# Reading a minibinder interface on nucleoside diphosphate kinase

The target was nucleoside diphosphate kinase from Rhodopirellula baltica, an enzyme that transfers phosphate groups between nucleotides. The binder was a helical minibinder of 84 residues.

Target sequence: MQRTLVLLKPDCVQRRLIGDVLSRFEAKGLHIVAMKLLQVTPELSKQHYAEHVEKPFYPSLEEFITSAPVVAIALEGLEVIRVVRDMLGATNGLQAAPGTLRGDYSSSRQMNLVHASDSEESAQRELDLYFNADEFCDYSLVLTPFMRADDE

Starting binder sequence: SMNLNPEELEAFLEQFAEQVEDEKAYLAKHLSPEAAENLSVHLDRLVANAEAGPEESMNRFYDFQFILMEDRGDAEDFAAELGQ

In silico complex, binder last:
Amino acid sequence: MQRTLVLLKPDCVQRRLIGDVLSRFEAKGLHIVAMKLLQVTPELSKQHYAEHVEKPFYPSLEEFITSAPVVAIALEGLEVIRVVRDMLGATNGLQAAPGTLRGDYSSSRQMNLVHASDSEESAQRELDLYFNADEFCDYSLVLTPFMRADDE
Amino acid sequence: SMNLNPEELEAFLEQFAEQVEDEKAYLAKHLSPEAAENLSVHLDRLVANAEAGPEESMNRFYDFQFILMEDRGDAEDFAAELGQ
């Protein structure tokens, strides 16, 4: 079963959209296996964005991502990396289709509310950055038989 | 709005070209060869257009950098559209 990282970024937290976003993931039938509110430190920001720290935009990115707490979420599901990115919609919130999270809630090119891992490799790295192994909960959803076929 | 006198414009163009070259090196390292080539051509066009429209070229470059940082799959898709 595949896992991905989602961050509800400072704009999502400050706009009080945490509940609306979580509701979308639960309604989709995705399995929450870890979740926490945390303050991103400059050090964590540099680790997450390590490939970009020397770029001129990085100081502004660090200021933004450290400006308020974020919610980190580990989601599990079939092809969850692609599924979650499709649910988020286009990175530019002005171009995101209605029905996607960014299309419904973002009115900005850049303040796009949410981050999600873009590959299995990135998902593993990002999950390791944001969660300790003991923060993952191994449990079964009672409604799984209504969400997936027996051989999925 | 970006209003630049000639000296500020020249400084901007030099710095912008440098940033674009750094980004092209990143693309070559981290994206498929076809995507990196298509995006490099696109970024070179932004540099070529920057004297006439510095604010527009800068905004398009930053919009691209934001996509690349957030989702490399979206960057690959954008590159594929450029090749059409």
């Amino acid at each position: 079963m595949q896992r991905t990282l989602v961050l509800l970024k400072p704009d999502c937290v400050q706009r009080r959209l945490i509940g609306d976003v979580l509701s979308r993931f639960e309604a989709k039938g995705l399995h929450i296996v870890a979740m926490k509110l945390l303050q991103v430190t400059p050090e964590l920001s540099k680790q997450h964005y390590a490939e970009h720290v020397e770029k001129p935009f990085y100081p502004s990115l660090e200021e933004f991502i450290t400006s308020a707490p974020v919610v980190a979420i580990a989601l599990e599901g079939l092809e969850v990396i692609r599924v979650v990115r499709d649910m988020l919609g286009a990175t530019n919130g002005l171009q995101a289709a209605p029905g996607t999270l960014r299309g419904d809630y973002s009115s900005s090119r850049q303040m796009n509310l949410v981050h999600a891992s873009d590959s299995e490799e990135s998902a593993q790295r990002e999950l390791d950055l944001y969660f300790n192994a003991d923060e993952f909960c191994d449990y079964s959803l009672v409604l799984t038989p209504f969400m997936r076929a027996d051989d999925e | 709005s970006m209003n630049l006198n000639p000296e500020e414009l020249e400084a901007f163009l030099e710095q912008f070209a440098e940033q674009v070259e750094d980004e092209k090196a990143y693309l070559a390292k981290h994206l498929s060869p076809e995507a990196a080539e298509n995006l490099s051509v696109h970024l070179d066009r932004l540099v070529a257009n920057a004297e006439a429209g510095p604010e527009e070229s800068m905004n398009r470059f930053y919009d691209f950098q934001f996509i690349l940082m957030e989702d490399r799959g979206d960057a690959e898709d954008f590159a594929a559209e450029l090749g059409q």

The site on the target had two sides. One offered the greasy surfaces of Y49, P56, F57, Y58 and L61, bordered by E51, H52 and K55. The other was more polar, with positively charged K9, R85, R102 and R109 alongside T91, Q110, N112, H115 and acidic D118.

All structures and binding effects described here came from computation, with nothing measured in a lab. Each variant was made from the running best, initially the starting binder, and compared with it.

## Variant 1: E70I and R72Q

With E70I and R72Q, predicted affinity was far lower. Binder E70 had formed salt bridges with target K9 and R102, while binder R72 had paired with target D118 and hydrogen-bonded to S122. The variant could not be placed reliably on the target. Removing both charges probably cost it those pairings, though neither change was tested alone.

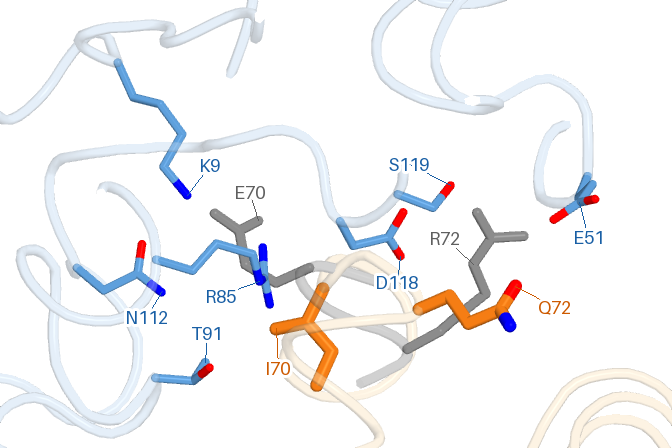
E70I and R72Q, with old side chains in gray, new ones in orange, and target residues including K9, T91 and D118 in blue. Dashes in these pictures mark polar contacts in a single prediction; some don't hold up in repeat predictions, and the text doesn't count them.

## Variant 2: Q19W

Q19W gave higher predicted affinity and became the running best. Like the glutamine before it, the tryptophan in helix 1 rested against target P56. Helix 3 also gained contacts: binder M58 and F61 met target P56, and binder Y62 met target F57. Aromatic rings stack well on proline, so the broad tryptophan may have helped seat both helices.

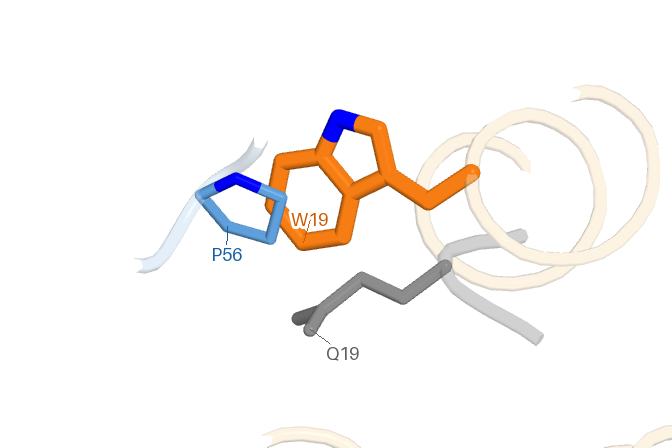
Q19W beside target P56.

## Variant 3: D71E

Predicted affinity was much lower with D71E. Binder D71, in the loop between helices 3 and 4, had formed a salt bridge with target R85 while lying near acidic D118. Glutamate kept the charge and added just one carbon, yet no dependable binding arrangement emerged. That suggested a tight limit on side-chain length.

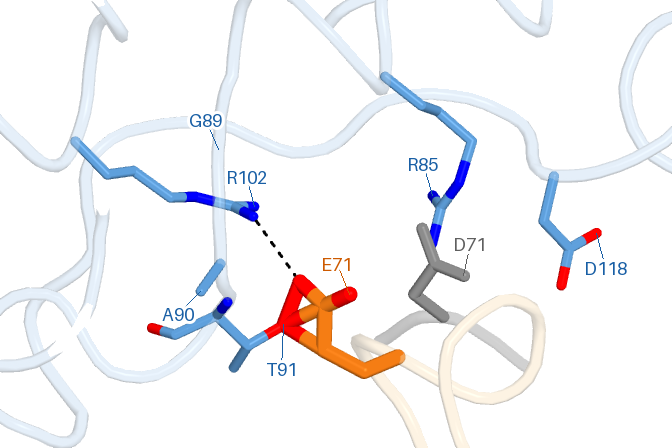
D71E with target R85, T91, R102 and D118.

## Variant 4: Y26W and H30N

Together, Y26W and H30N in helix 1 produced higher predicted affinity, and both were carried forward. Binder Y26 had hydrogen-bonded to target E51 and lain against E51 and H52. Tryptophan kept that packing, bonded to the E51 backbone and also reached target K55. Elsewhere, binder Q65 gained a hydrogen bond to the backbone of target F57. Binder position 30 only grazed E51 before and after, but the credit could not be divided between the changes.

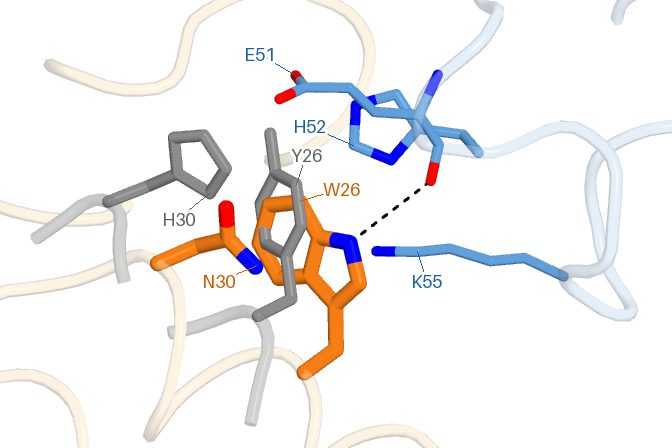
Y26W and H30N near target E51, H52 and K55.

## Variant 5: W26Y and R72K

Combining W26Y with R72K left predicted affinity lower. The tyrosine gave up tryptophan's contact with target K55, and binder D63 and Q65 lost their hydrogen bonds to target Q110 and F57, respectively. In helix 4, lysine preserved arginine's salt bridge to target E51 and the backbone hydrogen bond to D118. Either change could have been responsible.

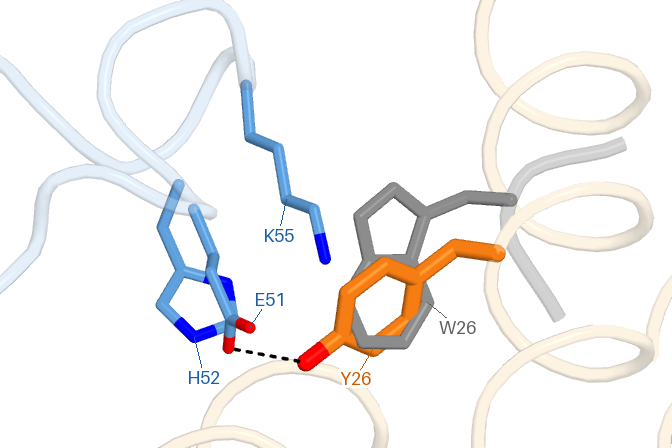
W26Y beside target E51, H52 and K55.

## Variant 6: D71R and R72V

The variant carrying D71R and R72V had far lower predicted affinity. The first change put a positive charge where the binder had paired with target R85, and the second removed the charge that had paired with target E51. No trustworthy complex was obtained, so poor charge matching was only a likely explanation.

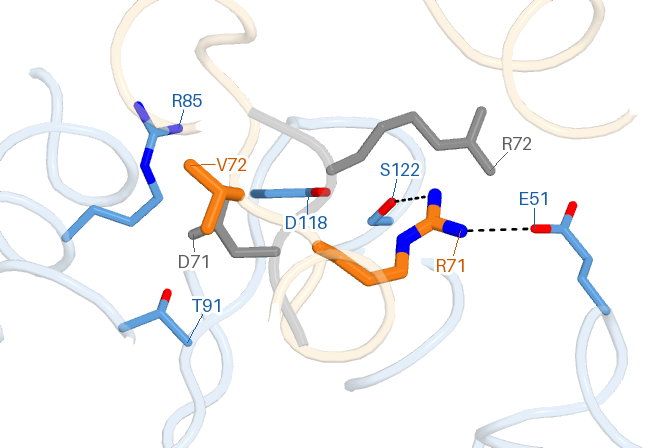
D71R and R72V with target E51, R85 and D118.

## Variant 7: F61I and D63M

F61I and D63M, both in helix 3, sent predicted affinity much lower. Binder F61 had leaned on target P56, whereas isoleucine found no lasting partner. Methionine traded the aspartate's hydrogen bond to target Q110 for packing against N92, R109 and Q110, and binder D74 lost its salt bridge to target R85. A greasy chain among polar residues apparently did not repay those losses.

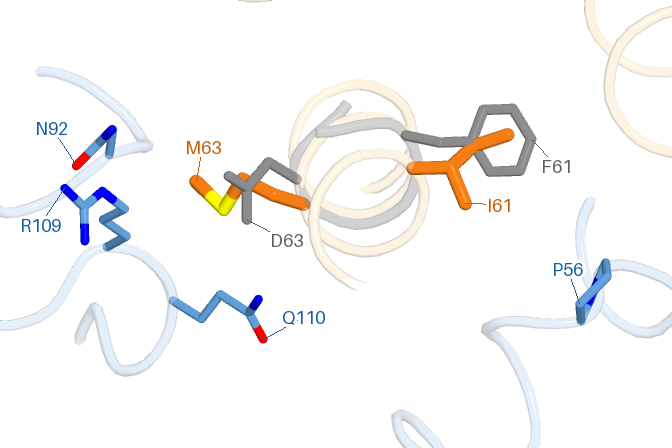
F61I and D63M with target P56, N92, R109 and Q110.

## Variant 8: W26F and Q65V

After W26F and Q65V, predicted affinity was far lower. Phenylalanine still touched target E51 and H52, and valine in helix 3 still touched target F57. Neither side chain could form a hydrogen bond, however, so the bonds to the E51 and F57 backbones disappeared, as did both positions' packing on target K55. These losses plausibly added up.

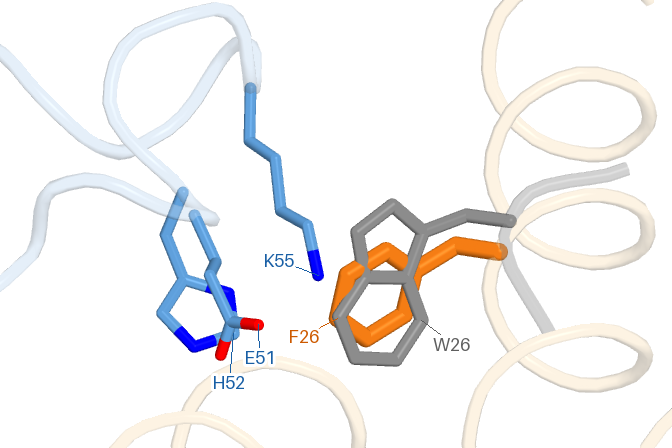
W26F next to target E51, H52 and K55.

## Variant 9: F66V and D71L

Pairing F66V with D71L resulted in much lower predicted affinity. Binder F66 in helix 3 had spanned target F57, T91 and Q110, and binder D71 had paired with target R85. Valine offered less surface and leucine no charge. Either might have unseated the binder, whose position on the target was too uncertain to interpret.

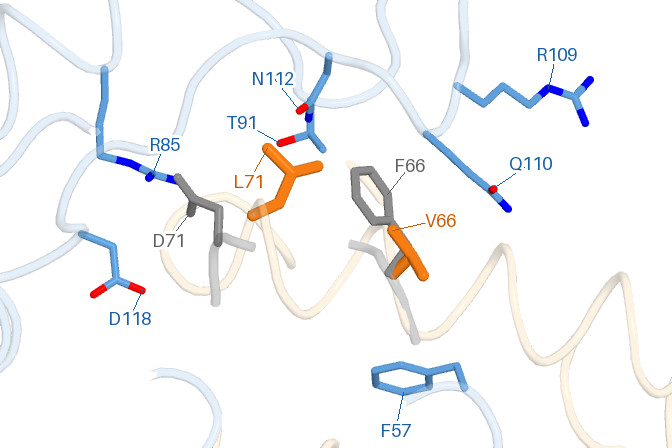
F66V and D71L among target F57, R85, T91 and Q110.

## Variant 10: F66V

On its own, F66V also made predicted affinity far lower. Valine retained the contact with target Q110 but no longer reached F57 or T91. Nearby, binder Y62, Q65 and M69 each lost an interaction. The phenyl ring seemed to bridge the two sides of the site in a way that a short, branched side chain could not.

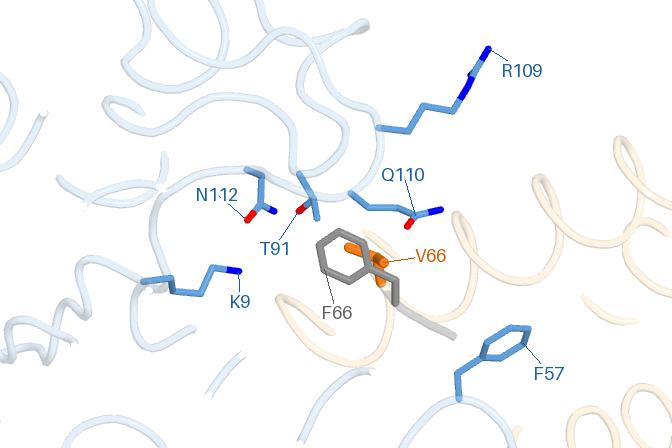
F66V with target F57, T91, Q110 and N112.

## Variant 11: W19M and R72K

Predicted affinity came out much lower for W19M with R72K. Methionine did not hold the tryptophan's contact with target P56, and binder F61 and Y62 let go of that proline too. Lysine again kept the arginine's interactions with target E51 and D118. The pattern pointed toward the missing ring, although a cost from R72K could not be excluded.

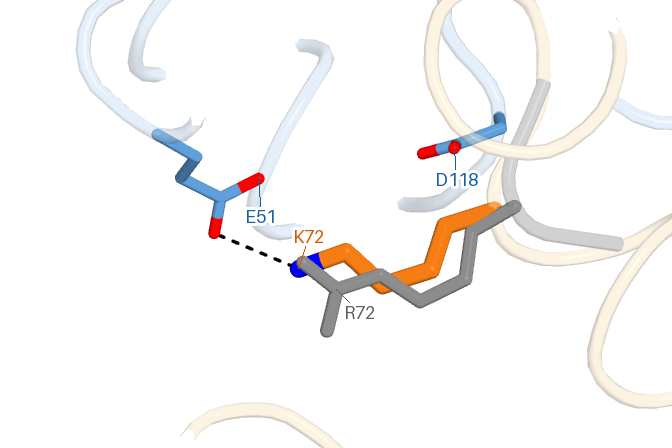
R72K near target E51 and D118.

## Variant 12: L68F and D74Q

L68F and D74Q yielded far lower predicted affinity. Binder L68 in helix 3 had sat against target H52, but the bulkier phenylalanine made no consistent contact. In helix 4, glutamine kept the aspartate's hydrogen bonds to target T91 and touched A90, while losing the salt bridge to R85. The lost packing and charge pairing may both have mattered.

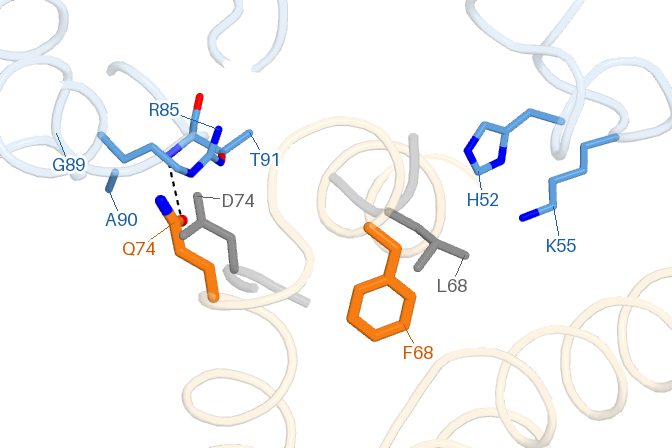
L68F and D74Q with target H52, R85, A90 and T91.

## Variant 13: W26Y and F64V

With W26Y and F64V, predicted affinity was higher, making this the running best. Tyrosine again hydrogen-bonded to target E51 and packed against E51 and H52. Binder E23 gained packing on target K55, and binder M58 and Q65 on target P56.

Binder position 64, in helix 3, had no persistent target contact as either residue. Because W26Y had fared worse alongside R72K, valine may have helped indirectly, or lysine may have hurt earlier. The contacts did not settle it.

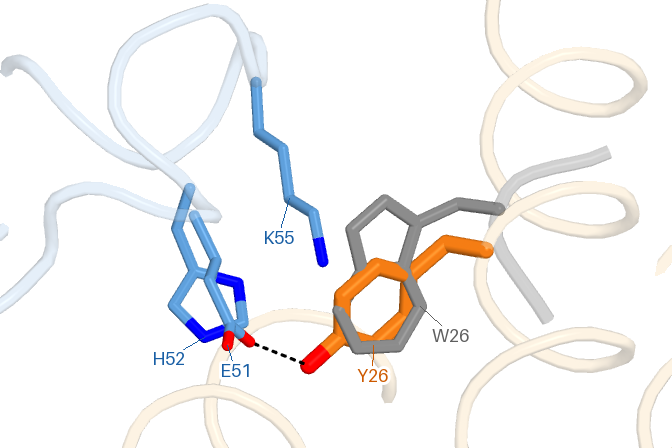
W26Y alongside target E51, H52 and K55.

## Variant 14: Y26F and M69I

Y26F plus M69I led to lower predicted affinity. Without its hydroxyl, binder residue 26 lost the hydrogen bond to target E51. Binder M69 in helix 3 had nestled among target Y49, H52, K55, F57, Y58 and L61, of which isoleucine reached only Y49, H52 and L61. A long, flexible chain probably suited that pocket better, though its effect was not isolated.

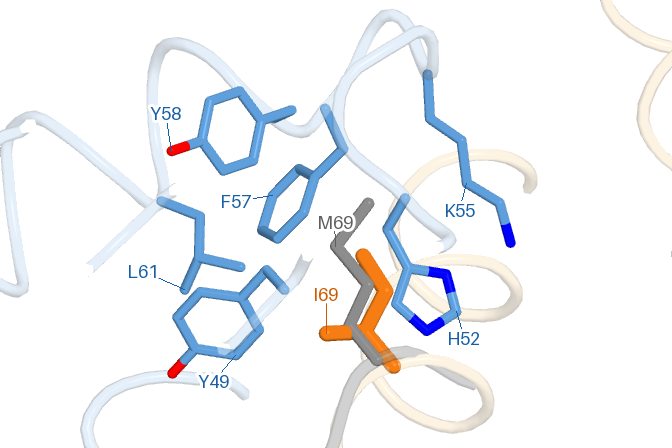
M69I among target Y49, H52, K55, F57, Y58 and L61.

## Variant 15: E70R

The single change E70R drove predicted affinity far lower. Glutamate at the end of helix 3 had made salt bridges to target K9 and R102 and a hydrogen bond to H115. Arginine kept only the packing against target T91. This positively charged part of the target appeared to need an acidic partner, consistent with the earlier variant containing E70I.

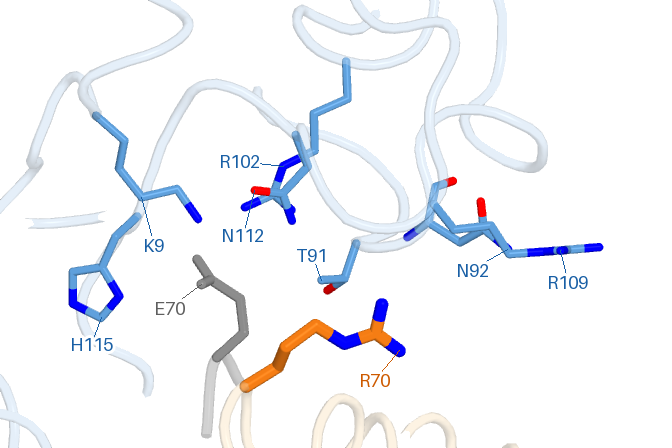
E70R with target K9, T91, R102 and H115.

## Variant 16: Q65L and R72E

For Q65L with R72E, predicted affinity was much lower. Leucine stayed against target P56 and F57 but lost K55 and the hydrogen bond to the F57 backbone. Glutamate kept the backbone hydrogen bond to target D118, but replaced a salt bridge with neighboring negative charges and dropped the bond to target S122. Repulsion and lost hydrogen bonds were both plausible causes.

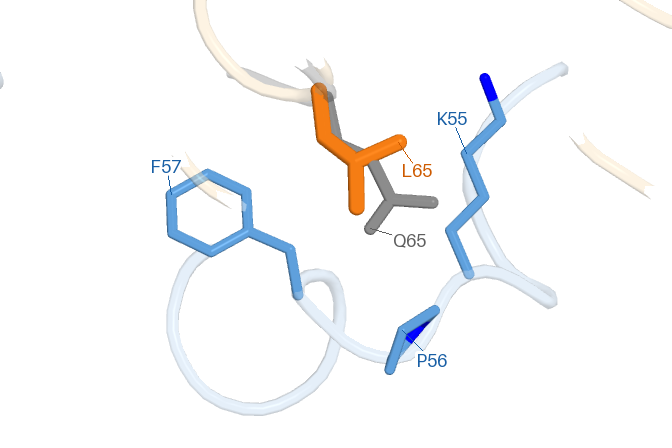
Q65L beside target K55, P56 and F57.

## Variant 17: W19F and M69F

Introducing W19F and M69F gave lower predicted affinity. Both phenylalanines kept their predecessors' target partners, P56 for the first and the pocket around Y49 and L61 for the second. Only the contact between binder M58 and target P56 disappeared, so the contacts explained little. Ring size or fit may have mattered.

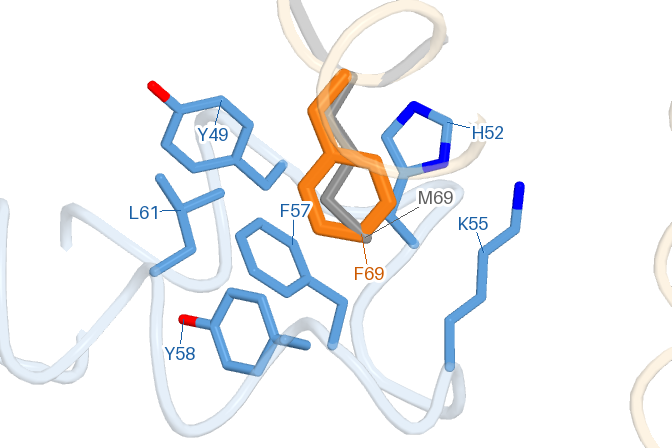
M69F among target Y49, H52, K55, F57, Y58 and L61.

## The overall best design

Variant 13 was the best design, with far higher predicted affinity than the start and a confidently modelled interface. It carried Q19W, H30N and F64V, with position 26 back at its original tyrosine.

Final binder sequence: SMNLNPEELEAFLEQFAEWVEDEKAYLAKNLSPEAAENLSVHLDRLVANAEAGPEESMNRFYDVQFILMEDRGDAEDFAAELGQ

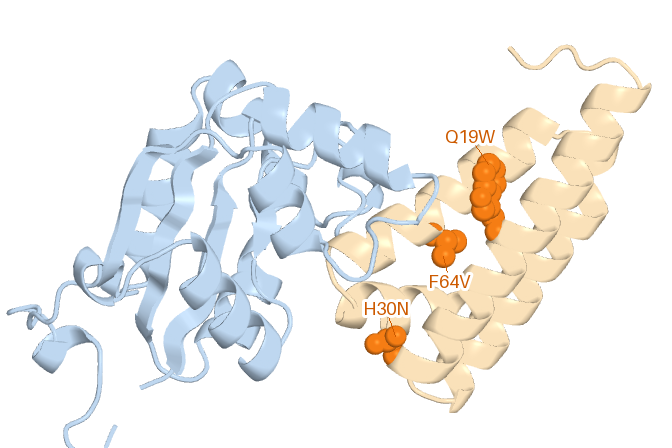
The whole final complex, with the target in pale blue, the binder in pale orange and side chains that differ from the start as orange spheres.

## What this target wants from a binder

On the greasy side, the predictions favored broad rings: tryptophan at binder position 19 against target P56, and phenylalanine at 66 reaching from target F57 to Q110. On the polar side, they favored glutamate at binder position 70 for target K9 and R102, and the shorter aspartate at 71 for target R85. Each of these preferences was supported by a single change.

Paired changes gave more tentative support to methionine at binder position 69 in the hydrophobic pocket, tyrosine or tryptophan at 26 for hydrogen bonding to target E51, and glutamine at 65 for the target's F57 backbone. They also leaned toward keeping binder F61 against target P56, binder R72 near the target's acids and binder D74 beside target R85 and T91.

The predictions disfavored shrinking the rings that touched the target, swapping hydrogen-bonding side chains for purely greasy ones, and removing or reversing paired charges. At binder position 71, even a slightly longer side chain of the same charge was one to avoid.